The target is an AraC-type arabinose-binding/dimerisation domain-containing protein from bacteria.

Target sequence: MKITRIFNQLDGKSEFAELDIALKDGGPIGFLSERFPAGEMIFRETPSDYDFKWHPAPQRQLLFIIKGRCEFMVSSGETRQFGAGDVLLLEDIEGEGHCSKALFNEVRHSIFVTLPDRVVLG

Starting minibinder: MSFIEELAEELRELAEDYLKENGKDQLYMEYSSKSLVLMISGYSEELANKIRSIFNKHAKKHGAKAKLEVKKLKPGDGNLMVRAKVEVLN

In silico complex, binder last:
Amino acid sequence: MKITRIFNQLDGKSEFAELDIALKDGGPIGFLSERFPAGEMIFRETPSDYDFKWHPAPQRQLLFIIKGRCEFMVSSGETRQFGAGDVLLLEDIEGEGHCSKALFNEVRHSIFVTLPDRVVLG
Amino acid sequence: MSFIEELAEELRELAEDYLKENGKDQLYMEYSSKSLVLMISGYSEELANKIRSIFNKHAKKHGAKAKLEVKKLKPGDGNLMVRAKVEVLN
């Protein structure tokens, strides 16, 4: 199961990557990942004019986008757009960070789930 | 109000005043009963010390066992930021 990851390279520059969450055969209920400890869950409504310049992620966290469209930019200037059904792992907690902004004047609904420092998803 | 709620309220006031006085506009704050994260554009030792002072005041007032981390950040545009992270201890 593939999700988008933002992380810092050793030089502090941020980068997009693909993270593959391993799934194992769980029989009739389908394929399941391992259980991962999680921190806190945060529901967020983000304004339609949201535009936050260069900043690191506040902590290691998953972002689940429920509604609305946004764009993230990393150190290289590469941008990617995300919307409903997309999952991001934000791990650029140091260094240059990223920019993020709302698209199309849309209010965004999302869920953040924080990750304990030692938890590895992939 | 709880320790975190009173802390968040005063830290938001400090942050908004600092941003206005310094012509900056980036403010991020999230908190729960157990944690708080504040990030704002700009940095000075005076700002960092005010954050520590406000934290210590509210921790003492509520008898809270908590830790604070204050960090200077250098994001991609080279403009400094401060990050304050608070965690309530068991």
């Amino acid at each position: 199961m593939k999700i988008t990851r933002i992380f810092n390279q050793l030089d502090g520059k941020s980068e997009f990557a693909e993270l593959d969450i391993a799934l194992k055969d769980g029989g009739p209920i389908g394929f399941l990942s391992e259980r991962f400890p999680a921190g806190e869950m945060i529901f967020r409504e983000t304004p339609s004019d949201y535009d936050f310049k260069w900043h690191p992620a506040p902590q290691r966290q998953l972002l689940f986008i429920i509604k609305g469209r946004c764009e993230f930019m990393v150190s290289s200037g590469e941008t990617r757009q995300f919307g409903a059904g997309d999952v991001l792992l934000l791990e650029d907690i140091e260094g240059e960070g990223h920019c993020s902004k709302a698209l199309f004047n849309e209010v965004r609904h999302s869920i953040f789930v924080t990750l304990p420092d030692r938890v590895v998803l992939g | 109000m709880s320790f975190i709620e009173e802390l968040a309220e005063e830290l938001r006031e400090l942050a908004e005043d600092y941003l206005k006085e310094n012509g900056k506009d980036q403010l991020y704050m999230e908190y729960s009963s157990k944690s708080l994260v504040l990030m704002i554009s700009g940095y000075s030792e005076e700002l960092a010390n005010k954050i520590r002072s406000i934290f210590n005041k509210h921790a003492k007032k509520h008898g809270a066992k908590a830790k604070l981390e204050v960090k200077k950040l250098k994001p991609g545009d080279g403009n400094l930021m401060v990050r304050a992270k608070v965690e309530v201890l068991n």

All structures and effects of sequence changes described here come from computational prediction, not measurement.

What happens if the starting design, our first baseline, receives G76S+R83K? Binder G76, in a loop, makes a backbone hydrogen bond with target E96, while R83, on binder strand 4, bonds to the backbone of target I93 and forms a salt bridge with target E94. Predicted affinity decreases, and the baseline stays. S76 adds contacts with target W54 and E96, and K83 reaches the target backbone at A57, P58 and I93, but the salt bridge from position 83 is gone, as is the bond from binder S35 to target E40. Those losses may outweigh the gains, though neither substitution can be singled out.

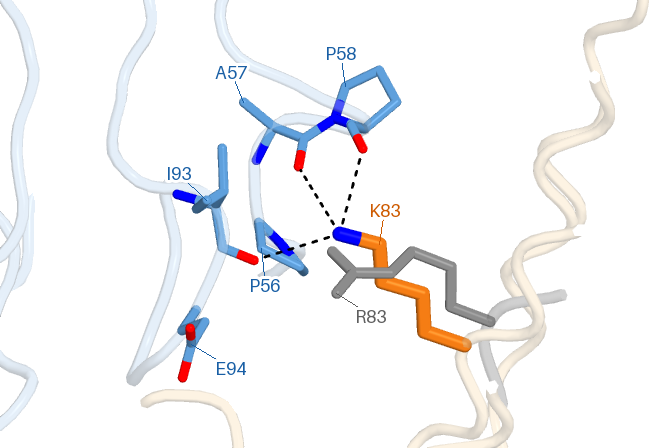
R83K beside target P56, A57, P58, I93 and E94, with the old side chain gray, the new one orange and target residues blue. Throughout, dashed lines are the polar contacts of just the one model drawn; the discussion ignores those that don't recur across predictions.

What does Y28A do on binder strand 1, where the tyrosine lies against target F52 and P58? Predicted affinity is about the same, so Y28 stays. Alanine still meets F52 but no longer reaches P58, which suggests that the ring's contact with that proline contributes little in this setting.

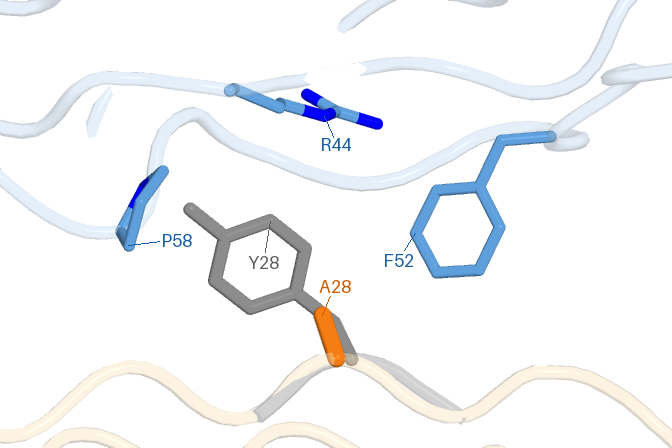
Y28A with target R44, F52 and P58.

How about L27F, one position earlier, where the leucine only grazes target F52? Predicted affinity holds level, and the variant is set aside. Phenylalanine also just grazes F52, while binder M39 shifts from target P58 to P56. Neighbors on a strand usually point opposite ways, so position 27 probably faces mostly away from the target.

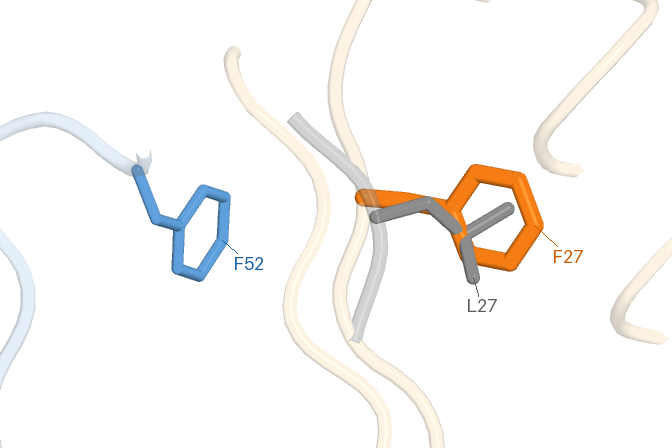
L27F near target F52.

On binder strand 4, K85 lightly brushes target P58 and Q59, so what follows from K85G? Predicted affinity decreases sharply, and K85 is retained. The variant has no reliable bound arrangement, and the lysine's faint contacts do not explain so large an effect. Glycine is flexible and a poor strand former, so it may loosen the sheet that presents the binding residues.

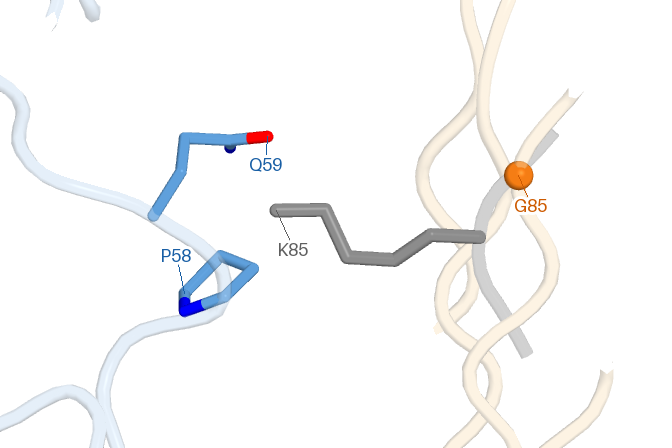
K85G with target P58 and Q59.

What do you expect from V37N+K74H? V37, on binder strand 2, skims target P58 and Q59, and binder loop residue K74 skims target G95 and E96. There is little change in predicted affinity, and neither substitution is kept. N37 rests on target P58 and hydrogen bonds to Q59, while binder M39 moves from P58 to target P56. The pair may redistribute contacts without adding much overall.

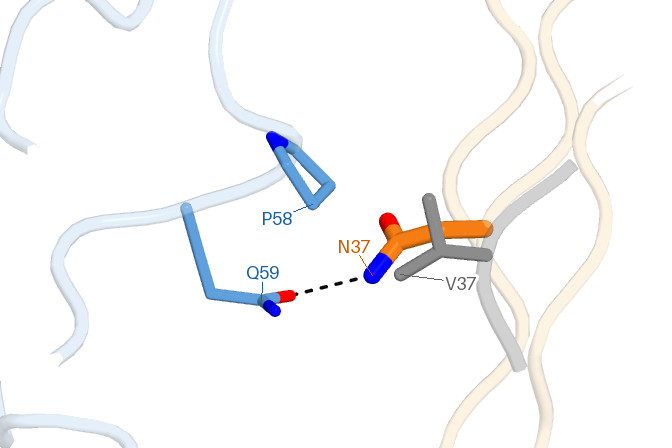
V37N with target P58 and Q59.

What if R83M replaces the binder arginine that bonds to the backbone of target I93 and pairs with target E94? Predicted affinity is essentially unchanged, and the baseline keeps R83. Methionine finds no lasting target contact, binder K71 also loses its salt bridge to E94, and binder M39 gains contact with target P56. These charge pairs appear dispensable here, so a lost salt bridge alone is a weak explanation for G76S+R83K.

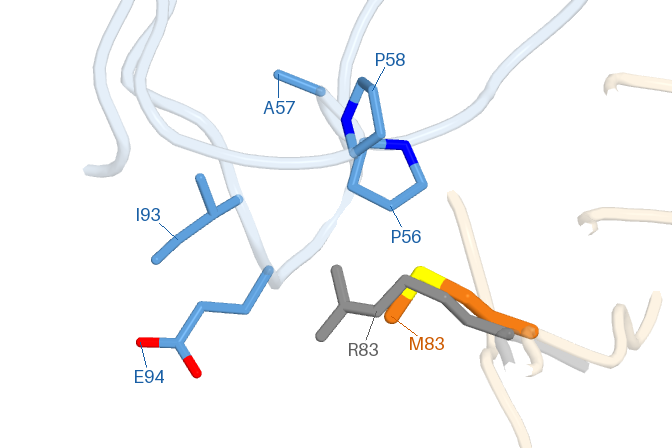
R83M with target P56, A57, P58, I93 and E94.

How does E30K+K71M fare? Binder E30, on strand 1, hydrogen bonds to target Q59, and binder K71, on strand 3, pairs with target E94. Predicted affinity decreases, so both substitutions are dropped. The variant cannot be placed on the target with confidence. Since the previous variant tolerates losing the K71 salt bridge, the charge reversal at position 30 is a plausible cause, but it is not tested alone.

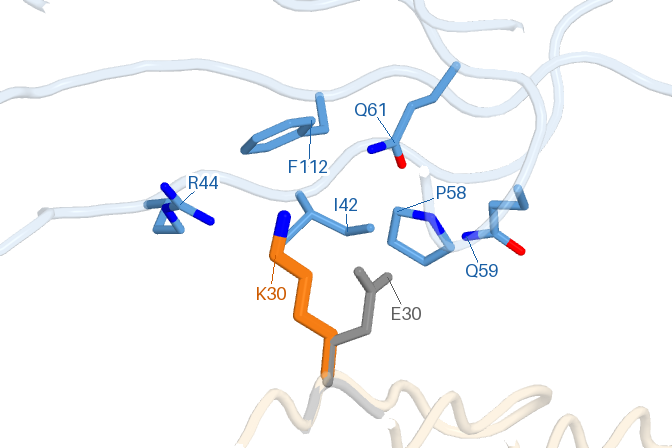
E30K with target I42, R44, P58, Q59, Q61 and F112.

Where does Q26H+K74Y take us? Q26, on binder strand 1, lies against target F52 and K53 and bonds to the K53 backbone, while binder K74 sits at the fringe of target G95 and E96. Predicted affinity stays about where it was, as does the baseline. H26 keeps only the F52 contact, Y74 remains peripheral, and binder R83 gains contacts with target A57 and P58. Either the K53 bond is worth little or those gains offset its loss.

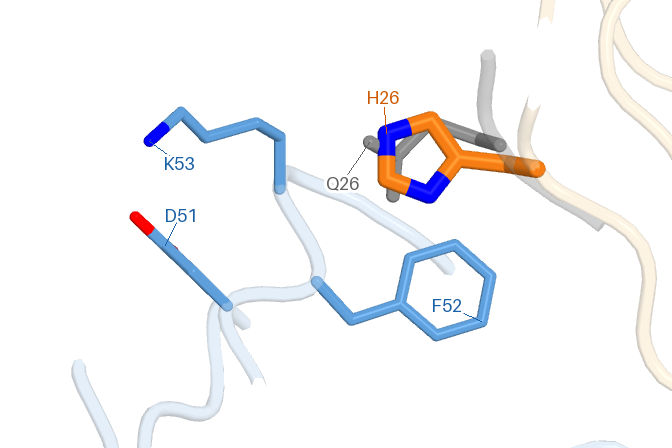
Q26H with target D51, F52 and K53.

What comes of M29Y, at a position on binder strand 1 with no persistent target contact? Predicted affinity scarcely moves, and M29 remains. Tyrosine does not engage the target either, probably because it points away. Binder M39 gains contact with target H55, and binder R83 a bond to the target A57 backbone, without evident benefit.

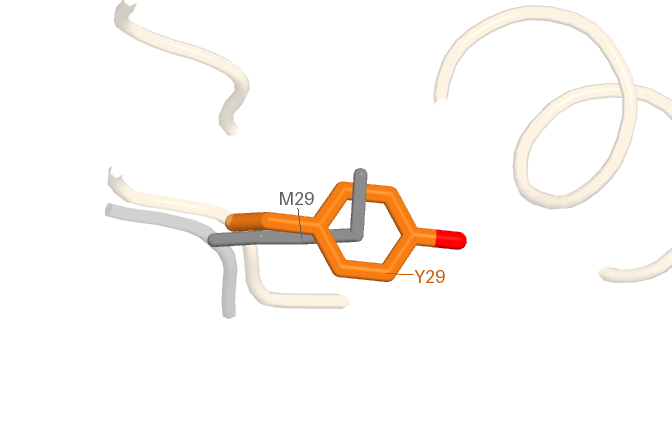
M29Y, with no target residue close enough to be drawn.

S35, on binder strand 2, hydrogen bonds to target E40, so what would S35K do? The variant has much the same predicted affinity and is not carried forward. Lysine only brushes E40, while binder M39 picks up target P56. An opposite charge nearby does not guarantee a salt bridge, and the serine's bond seems to matter little by itself.

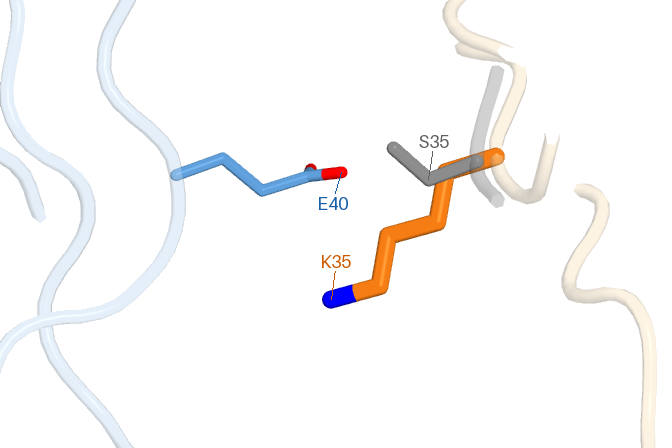
S35K beside target E40.

And S32R+R83I? Binder loop residue S32 hydrogen bonds to target E40, and binder R83 engages target I93 and E94. The result is a decrease in predicted affinity, leaving the baseline in place. No dependable pose emerges from which to read contacts. Position 83 tolerates methionine, which casts some suspicion on the long arginine at 32, but branched isoleucine could behave differently, so the cause stays open.

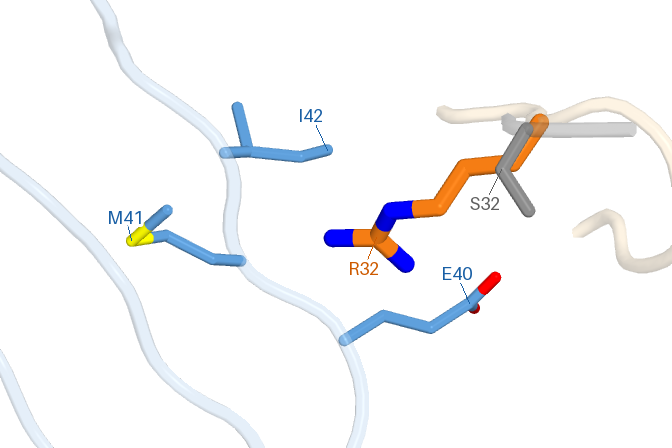
S32R with target E40, M41 and I42.

What about K34V, in the same binder loop, where the lysine hardly reaches target E40? Predicted affinity decreases steeply, and the lysine stays. The binder's placement becomes uncertain, which so marginal a contact cannot readily explain. Valine branches close to the backbone and may disfavor the loop's shape, or the positive charge may help near an acidic target residue.

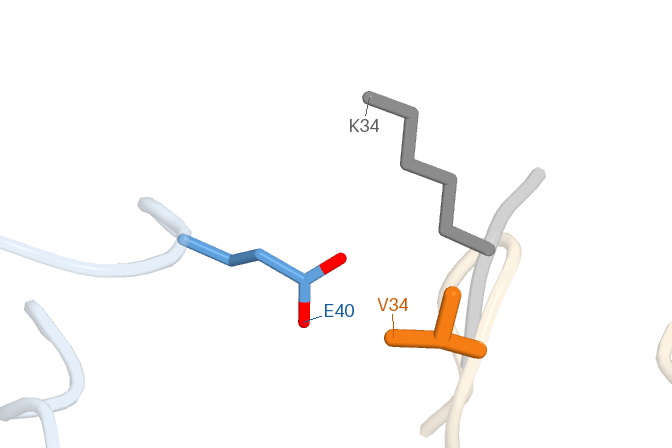
K34V near target E40.

What happens when S32Y puts an aromatic ring in place of the binder serine bonded to target E40? Predicted affinity is roughly unchanged, so S32 is kept. Y32 lies against target E40, I42 and T114, and binder S33 gains a bond to E40 as binder S35 loses one. There is evidently room for bulk here, but the new packing may only compensate for the bonds given up.

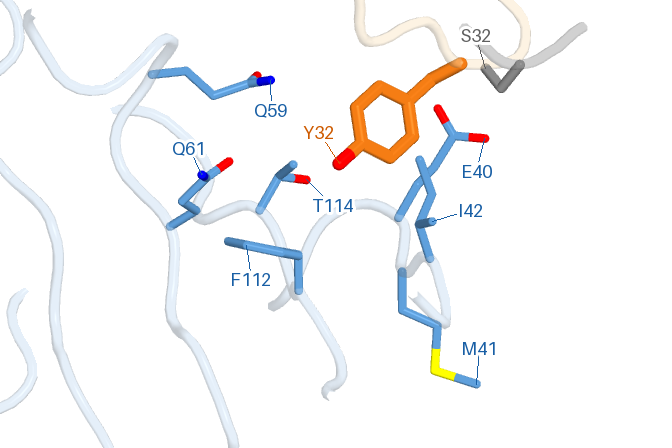
S32Y with nearby target residues, including E40, I42 and T114.

What should we expect of E30T+K34E, given that binder E30 bonds to target Q59 and binder K34 grazes target E40? A large decrease in predicted affinity follows, and the pair is discarded. No trustworthy bound arrangement is found. Position 34 is already sensitive to valine, and a glutamate there could repel E40, although this variant cannot separate the two substitutions.

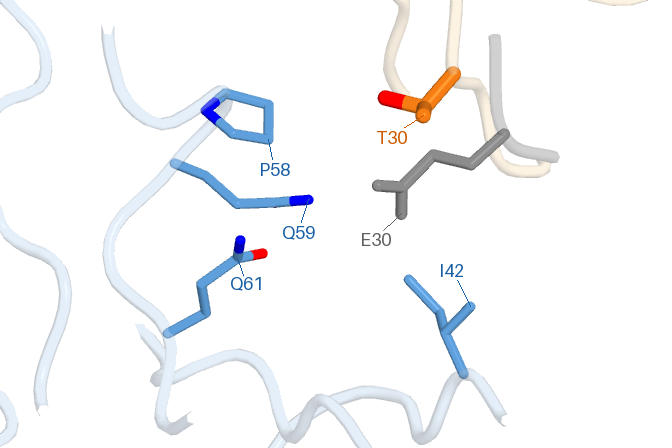
E30T with target I42, P58, Q59 and Q61.

How does the binder respond to S35H+G76K? Its S35 hydrogen bonds to target E40, and its G76 pairs backbone to backbone with target E96. Predicted affinity increases, and this variant becomes the baseline. H35 still bonds to E40, and K76 preserves the backbone bond while laying its side chain against target W54, S75 and E96. Lysine's long hydrocarbon stem offers packing that glycine cannot, a plausible source of the gain, though the histidine may also contribute.

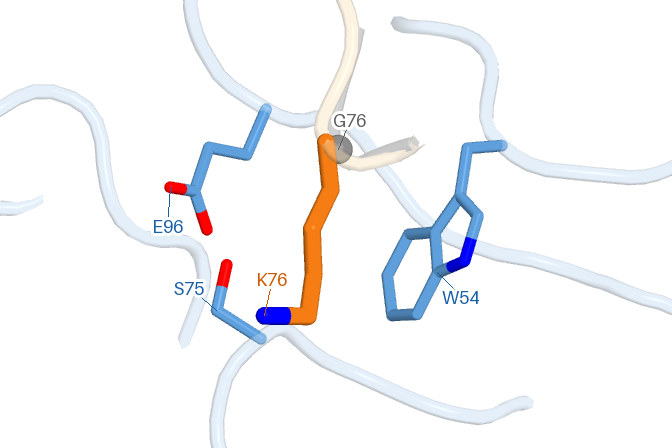
G76K with target W54, S75 and E96.

From this baseline, what does P75H+K76F do? Binder P75 rests on target W54, and its loop neighbor K76 contacts target W54, S75 and E96. Predicted affinity decreases greatly, so P75 and K76 remain. The complex is too uncertain to assign new contacts. Losing proline's rigidity may unsettle the loop, or phenylalanine may not fit where flexible lysine does.

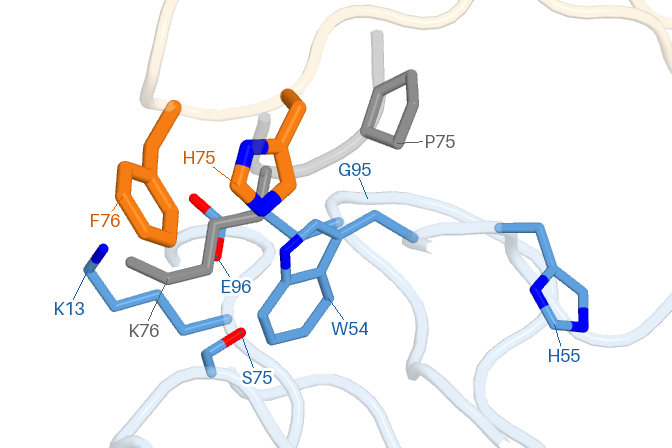
P75H+K76F with nearby target residues, including W54, H55, S75 and E96.

What does E30T do alone, now that binder E30 makes only glancing contact with target I42, P58 and Q59? Predicted affinity increases greatly, and T30 joins H35 and K76 in the baseline. Threonine settles against target I42, binder Y28 gains a hydrogen bond to target Q59, and binder R83 comes to rest on target P58. A short, uncharged residue that favors strands probably suits this partly nonpolar patch better than glutamate. This also points toward K34E as the trouble in E30T+K34E, although the baseline has changed in between.

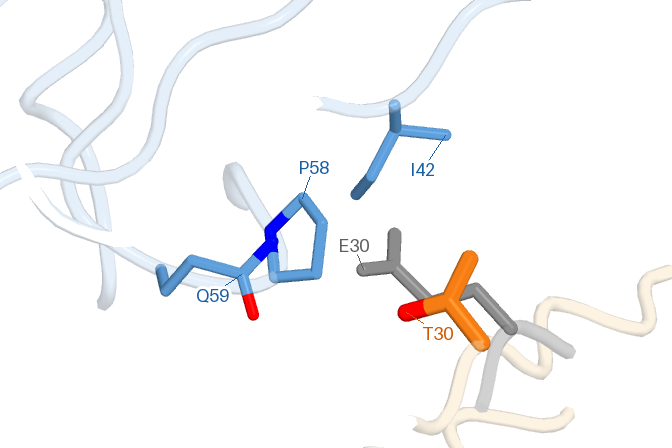
E30T with target I42, P58 and Q59.

What follows from M39Q on binder strand 2, where the methionine lies across target H55, P56 and P58? Predicted affinity increases, and Q39 is carried forward. Glutamine trades that packing for a hydrogen bond to the target P56 backbone. Binder R83 gains a bond to the target P58 backbone, while binder K76 loses one to the backbone of target S75. This proline-rich target loop appears to offer free carbonyl oxygens, to which an amide can donate a hydrogen bond and methionine cannot.

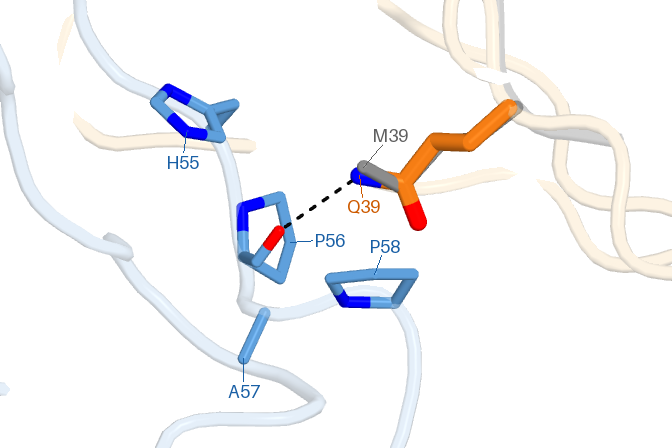
M39Q with target H55, P56, A57 and P58.

And what of Q26F, where the binder glutamine touches target F52 and bonds to the target K53 backbone? Predicted affinity is about the same, and Q26 stays. Phenylalanine gives up the bond and lies against target F52 and H55, so aromatic packing may roughly replace the polar contact.

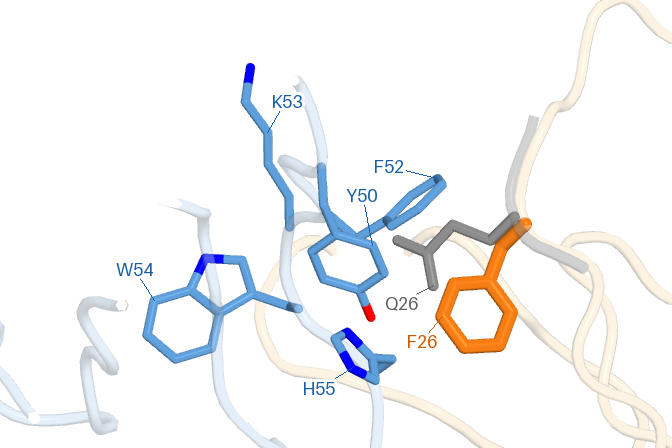
Q26F with target Y50, F52, K53, W54 and H55.

The best design overall carries E30T+S35H+M39Q+G76K. Its interface is confidently modelled, and its predicted affinity is far higher than that of the starting design.

Final sequence: MSFIEELAEELRELAEDYLKENGKDQLYMTYSSKHLVLQISGYSEELANKIRSIFNKHAKKHGAKAKLEVKKLKPKDGNLMVRAKVEVLN

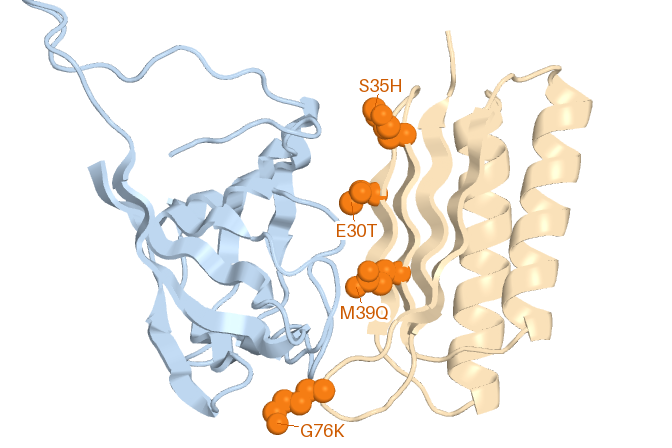
The whole final complex, with the target pale blue, the binder pale orange and the side chains that differ from the start as orange spheres.

What, then, does this target want from a binder? The predictions favor a sheet that covers the target loop from F52 to Q59, combining packing with hydrogen bonds to its backbone. The clearest preferences are a small, uncharged threonine at binder position 30, against target I42, and a glutamine at 39, donating to the target P56 backbone. Around them in the modelled complex, binder Y28 meets target P58 and Q59, and binder R83 bonds to the target backbone at A57, P58 and I93. Binder L73 and M81 cover target P56 and H55, respectively, though neither is varied.

On one flank, the predictions favor binder P75 and K76, which join binder D77 against target W54 while K76 holds the backbone of target E96. On the other, binder S32 and H35 offer hydrogen bonds to target E40, with the benefit of H35 and K76 shown only as a pair. Binder positions 26 and 32 accept either their original polar residues or aromatic ones, and the salt bridges to target E94 look optional in the starting design.

The predictions argue against glycine at binder position 85 and against replacing binder K34 with valine or, probably, glutamate, even though both lysines scarcely touch the target. They also disfavor the pairs P75H+K76F, E30K+K71M, S32R+R83I and G76S+R83K. Extra contacts alone often leave predicted affinity unchanged, so the favored approach is to match each side chain to its patch of the target while preserving the residues that probably hold the binder's strands and loops in shape.